# Swapping side chains in a minibinder for a phage tail terminator protein

The target is a phage tail terminator family protein from Negativicutes, and the binder is a helical miniprotein of 71 residues.

Target sequence: MLSVINIIKVLTETIEENFPGYPVNDRDVEENFPRPSSFIDVETVTGDNVTPEYVRETSQLVLYFFATDNYRGFLDLLKIKDKLLEILNLPLEIKDDSGNVLAHVTFDEVNVNIEKADKALTCGMTSVLIQQRNEDDDIPMMEDLDVNLHEEE

Starting binder sequence: MSEEEEYQEVLYYFLKLLREAEENPDKPPDESDKESVSYLYGVLLKMAEERGDEEGIKELTRLYNEYFARQ

The site on the target has a helical part, where Tyr71, Phe74, Leu75 and Leu78 lie among the charged Arg72, Lys79, Lys81 and Asp82. Beside it runs a stretch of strand and loop that includes Asn113, Ile114, Lys116 and Lys119.

All structures and binding outcomes here are computed, and none is measured. Each mutant is made from, and compared with, the best design so far, called the parent sequence.

## 1. E35D+S38D

Binder Glu35 and Ser38, both in helix 2, become aspartate. Their original contacts are unknown, because the starting design cannot be placed reliably on the target. The predicted affinity conferred by E35D+S38D exceeds that of the parent sequence, and both swaps are carried forward.

Asp35 now rests against target Lys116, and Asp38 forms a salt bridge with it. Acidic groups around this lysine plausibly anchor the helix, although neither swap is tested alone.

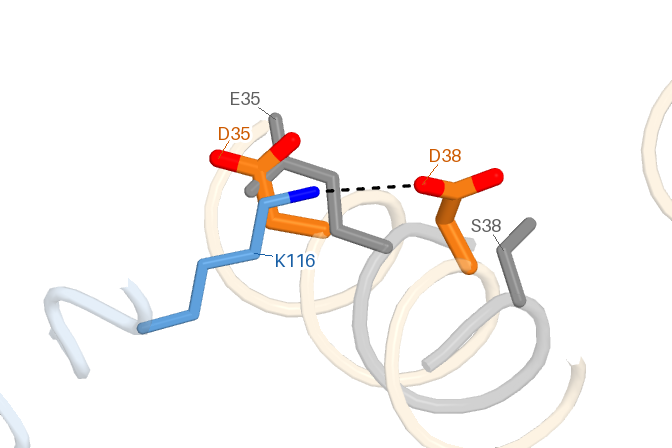
E35D+S38D beside target Lys116, with old side chains in gray, new ones in orange and target residues in blue. Dashes in these pictures mark polar contacts in a single prediction; the text goes by what most predictions agree on, which may be fewer bonds.

## 2. S32N

Binder Ser32, in helix 2, touches target Asn113 and hydrogen-bonds to the backbone of Ile114. There is reason to expect that S32N makes binding neither appreciably stronger nor weaker, so the parent sequence stays.

Asparagine keeps both interactions and adds some packing against Ile114. Either small polar side chain seems able to supply the hydrogen bond.

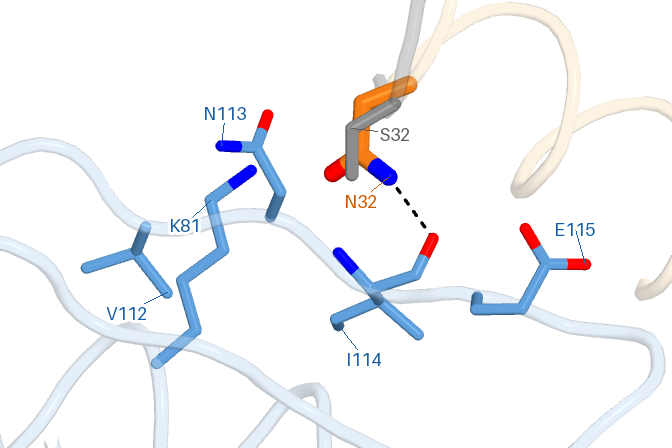
S32N with target Lys81 and the stretch from Val112 to Glu115.

## 3. E6W+E9F+L17I+D38W

In binder helix 1, Glu6 hydrogen-bonds to target Tyr71 and pairs with Arg72, Glu9 lies against target Leu75 and pairs with Lys79, and Leu17 grazes target Leu78. Binder Asp38 pairs with target Lys116. With these four swaps in place, the target is predicted to be engaged far worse than by the parent sequence, and the mutant is dropped.

No dependable binding arrangement emerges. Replacing salt-bridging acids with bulky aromatics probably costs both charge complementarity and fit, but the individual effects cannot be separated.

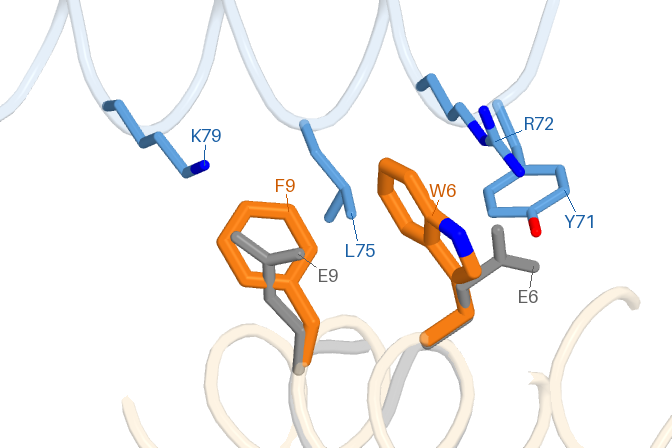
E6W and E9F overlaid on the parent's pose, with target Tyr71, Arg72, Leu75 and Lys79.

## 4. S2T+E6G+L17F+S32N

Binder Ser2, in the N-terminal loop, has no lasting target contact. Glu6 bonds to target Tyr71 and Arg72, Leu17 just reaches target Leu78, and Ser32 meets target Asn113 and Ile114. The S2T+E6G+L17F+S32N mutant shows greatly improved binding in the prediction and becomes the parent sequence.

Phe17 now packs against Leu78, Thr2 brushes Arg72, and Asn32 keeps the serine's contacts. Gly6 only skims Tyr71, giving up the glutamate's bonds. A close approach between like charges, binder Glu20 and target Asp82, also disappears. Fuller hydrophobic packing and less repulsion could explain the gain, but only S32N has been tested alone, and it made little difference.

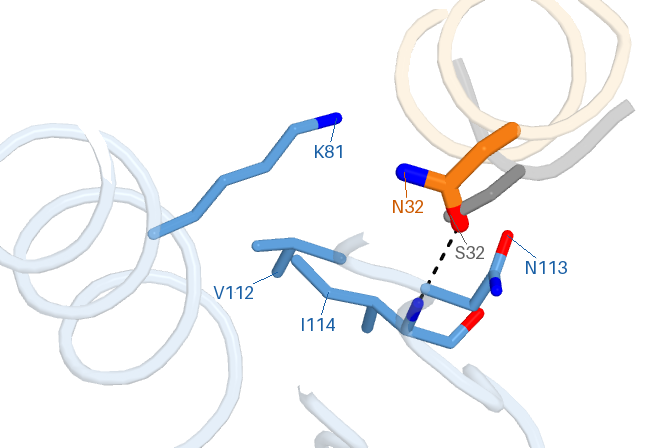
S32N with target Lys81, Val112, Asn113 and Ile114.

## 5. M1P

Binder Met1, at the tip of the N-terminal loop, lies against target Arg72. Relative to the parent sequence, M1P is predicted to be highly detrimental to binding, and it is not kept.

The mutant has no reliable placement on the target. Methionine's long, flexible side chain can lie along an arginine, and proline's compact ring probably cannot reproduce that contact.

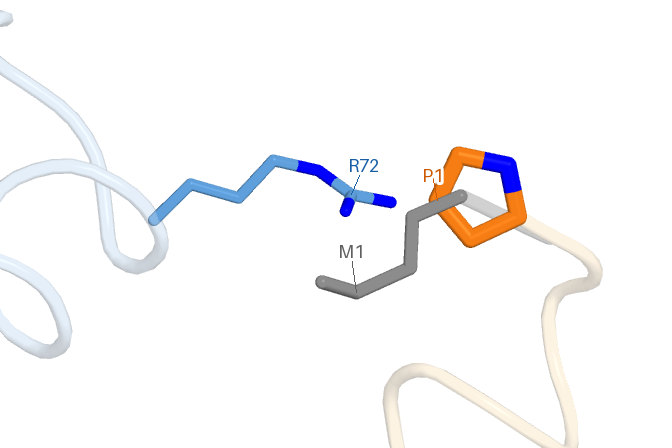
M1P overlaid on the parent's pose, beside target Arg72.

## 6. V10F+M47F

Binder Val10, in helix 1, sits against target Tyr71 and Leu75, while binder Met47, in helix 2, also meets Tyr71. The computed binding call for V10F+M47F is a large loss, so the parent sequence stands.

The binder adopts a different pose, with Phe10 on target Leu78 and Phe47 making no persistent contact. The space around Tyr71 may be too tight for one or both rings.

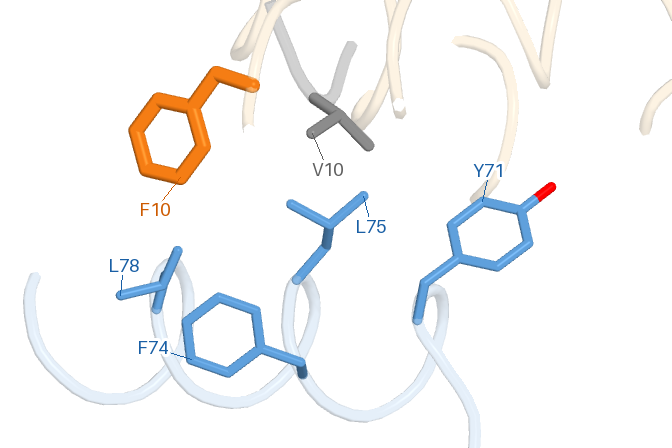
V10F with target Tyr71, Phe74, Leu75 and Leu78.

## 7. S36W

Binder Ser36, in helix 2, lies against target Phe74. The predicted affinity conferred by S36W falls far below that of the parent sequence, and the swap is discarded.

Tryptophan reaches target Phe74, Leu78, Ile114 and Lys116, and binder Tyr13 gains a hydrogen bond to target Asp82. However, binder Asn32 loses its hold on target Asn113 and Ile114, and binder Asp33 loses its salt bridge to target Lys81. The large ring seems to wedge this end of helix 2 away, making its own contacts at its neighbours' expense.

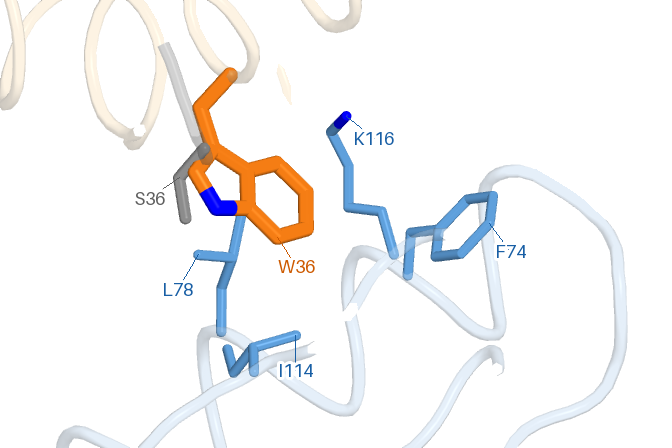
S36W with target Phe74, Leu78, Ile114 and Lys116.

## 8. M1P+K16R+E54T+L60V

Binder Met1 touches target Arg72, and binder Lys16, in helix 1, forms a salt bridge with target Asp82. Glu54 and Leu60, in binder helix 3, make no regular target contact. There is reason to expect that these four swaps make binding much weaker, and the parent sequence is retained.

No convincing complex forms in the model. M1P is the leading suspect, since it has the same effect alone on this parent. The result therefore says little about the other swaps.

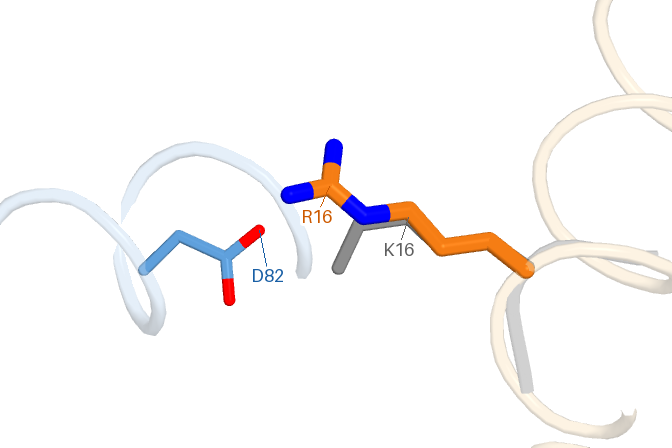
K16R overlaid on the parent's pose, beside target Asp82.

## 9. Y13N+S36L+D38W+Y39T

Binder Tyr13, in helix 1, covers target Leu75, Leu78 and Lys79. In helix 2, Ser36 touches target Phe74, Asp38 pairs with target Lys116, and Tyr39 spans target Tyr71, Phe74, Lys116 and Lys119. With all four swapped, modelled engagement of the target is far worse than for the parent sequence, and none is kept.

The binder's position becomes uncertain. Losing both broad rings, removing a salt bridge and crowding position 36 could each contribute.

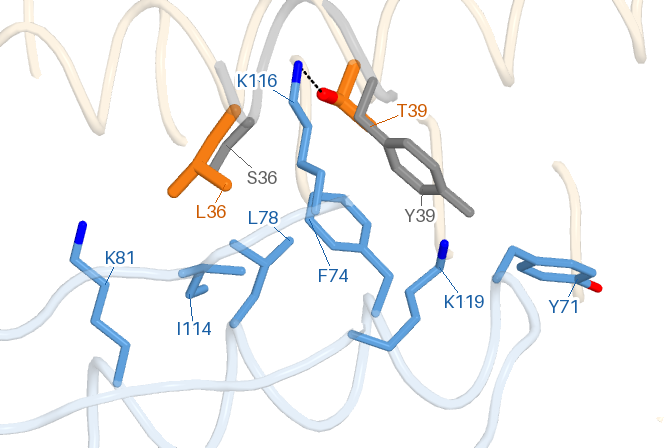
Y39T and S36L with target residues including Tyr71, Phe74, Leu78, Lys116 and Lys119.

## 10. E3P

Binder Glu3, at the start of helix 1, has no stable contact with the target. The E3P mutant shows essentially unchanged predicted binding, so the parent sequence remains.

Proline makes no stable contact either. It is probably tolerated because a residue in a helix's first turn need not donate a backbone hydrogen bond.

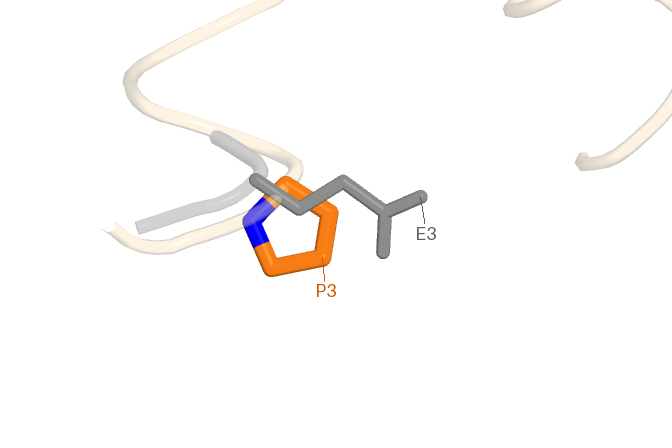
E3P, with no target residue near enough to draw.

## 11. Y39V

Binder Tyr39 reaches from target Tyr71 and Phe74 across to Lys116 and Lys119. Relative to the parent sequence, Y39V is expected to be detrimental to binding, and tyrosine stays.

Valine still touches Phe74 and Lys116 but misses Tyr71 and Lys119. A new salt bridge from binder Asp35 to Lys116 does not make up the difference, which suggests that the ring's reach matters.

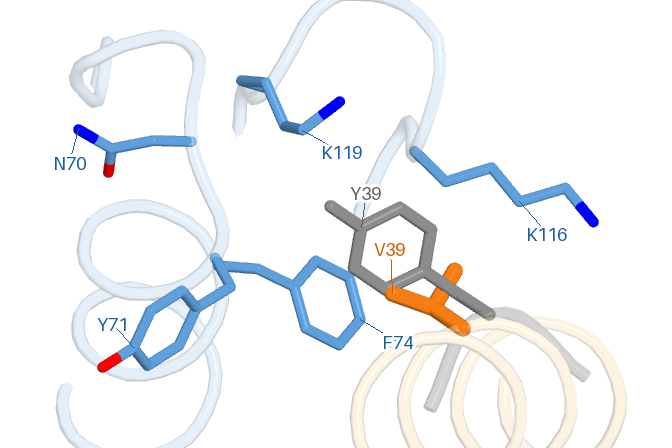
Y39V with target Asn70, Tyr71, Phe74, Lys116 and Lys119.

## 12. E9T+L40E

Binder Glu9 contacts target Leu75 and pairs with Lys79, while binder Leu40, in helix 2, nestles against target Phe74 and Leu78. The computed binding call for E9T+L40E is a heavy loss against the parent sequence, and the pair is dropped.

The mutant finds no well-defined pose. Burying a carboxylate against nonpolar side chains is usually costly, and threonine cannot preserve the salt bridge, so either swap could be responsible.

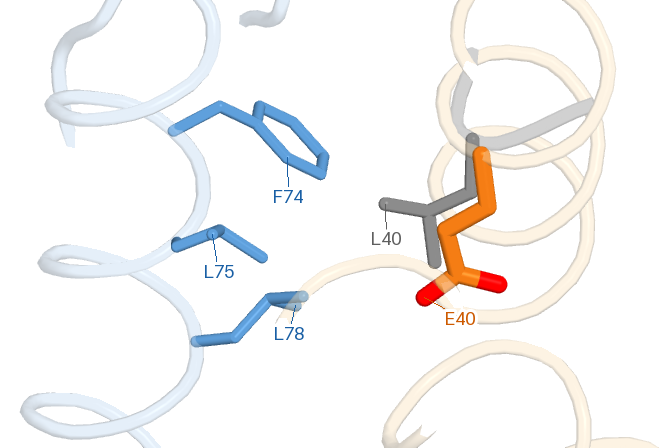
L40E overlaid on the parent's pose, with target Phe74, Leu75 and Leu78.

## 13. K16R

Binder Lys16, the salt-bridge partner of target Asp82, now changes alone. The predicted affinity conferred by K16R exceeds that of the parent sequence, and this mutant becomes the new parent.

Arginine keeps the same salt bridge, perhaps with better geometry from its longer reach and flat guanidinium group. This swap was also part of mutant 8, which shows how a combination can hide a useful change.

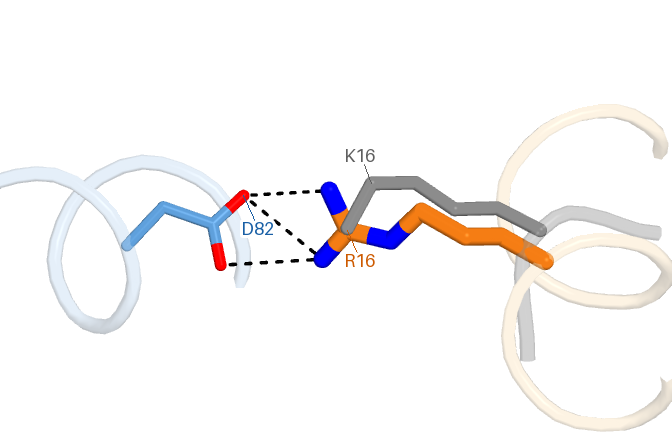
K16R beside target Asp82.

## 14. M1P

In the new parent sequence, binder Met1 both rests on target Arg72 and hydrogen-bonds to it through the backbone. There is reason to expect that M1P makes binding far weaker, so methionine is retained.

Once more, the binder cannot be placed with confidence. Arg16 apparently does not compensate for disturbing the contact at Arg72.

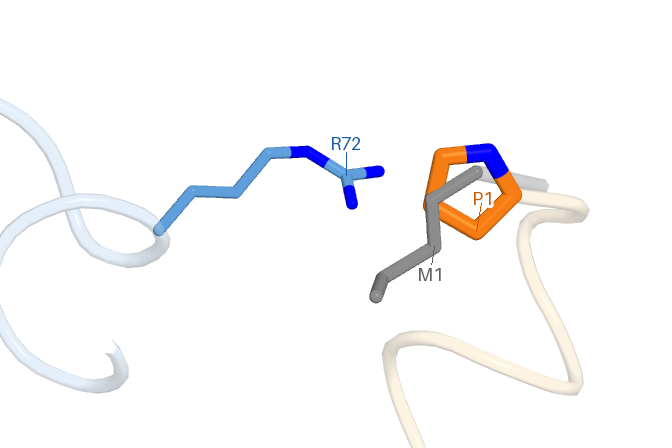
M1P superimposed on the parent's pose, next to target Arg72.

## 15. M1P+G6D+K58R+L60V

Binder Met1 holds target Arg72, Gly6 lightly touches target Tyr71, and Lys58 and Leu60 in helix 3 lack consistent target contacts. With these swaps in place, the target is predicted to be engaged worse than by the parent sequence, which stays unchanged.

Pro1 only grazes Arg72, but Asp6 forms a salt bridge with that arginine and both packs against and hydrogen-bonds to Tyr71. These contacts may explain why the loss is milder than with M1P alone, although G6D is not tested separately.

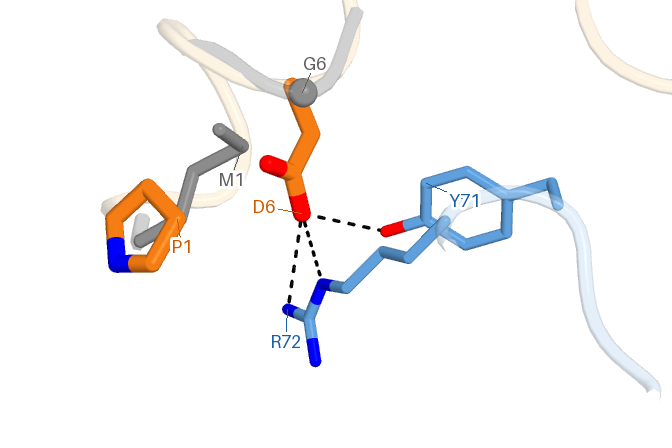
G6D and M1P with target Tyr71 and Arg72.

## 16. D30S+S36Q

Binder Asp30 lies in a loop without a settled target contact, and binder Ser36 sits against target Phe74. The D30S+S36Q mutant shows sharply reduced predicted binding compared with the parent sequence and is set aside.

Ser30 gains no contact, while Gln36 touches target Phe74 and Ile114. Crowding at position 36 would fit the tryptophan and leucine mutants too, though an effect of D30S on the loop cannot be excluded.

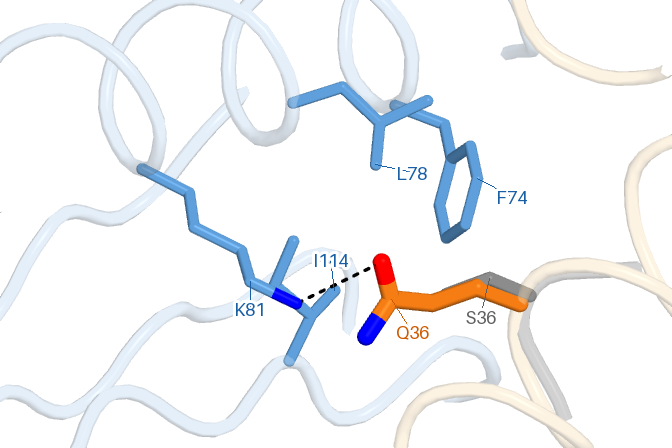
S36Q with target Phe74, Leu78, Lys81 and Ile114.

## What this target wants from a binder

The best design overall is mutant 13, which carries S2T+E6G+K16R+L17F+S32N+E35D+S38D. It is predicted to bind far better than the starting design, and its interface is modelled with confidence.

Final binder sequence: MTEEEGYQEVLYYFLRFLREAEENPDKPPDENDKDSVDYLYGVLLKMAEERGDEEGIKELTRLYNEYFARQ

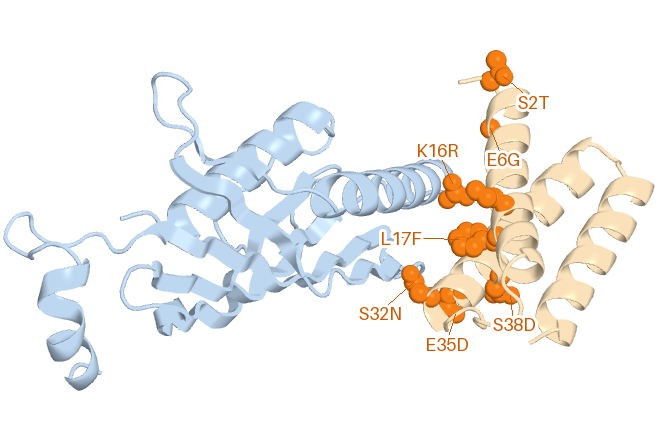
The whole final complex, with the target in pale blue, the binder in pale orange and side chains that differ from the start as orange spheres.

The predictions favor a hydrophobic centre covering target Tyr71, Phe74, Leu75 and Leu78. The binder supplies it through aromatic Tyr13, Phe17 and Tyr39 and aliphatic Val10, Leu40, Val43 and Met47, with a small serine at position 36.

Around that centre, they favor complementary charges: binder Glu9, Asp33 and Asp38 opposite target Lys79, Lys81 and Lys116 respectively, and binder Arg16 opposite target Asp82. Binder Asp35 also rests on Lys116, Met1 holds target Arg72, and serine or asparagine at position 32 bonds to the backbone of target Ile114.

The clearest things to avoid in the binder are proline at position 1, bulk at 36 and trimming Tyr39 to valine. Evidence from combined swaps also argues against large rings at 10 and 47, a charge at 40 and removing the acids at 9 and 38.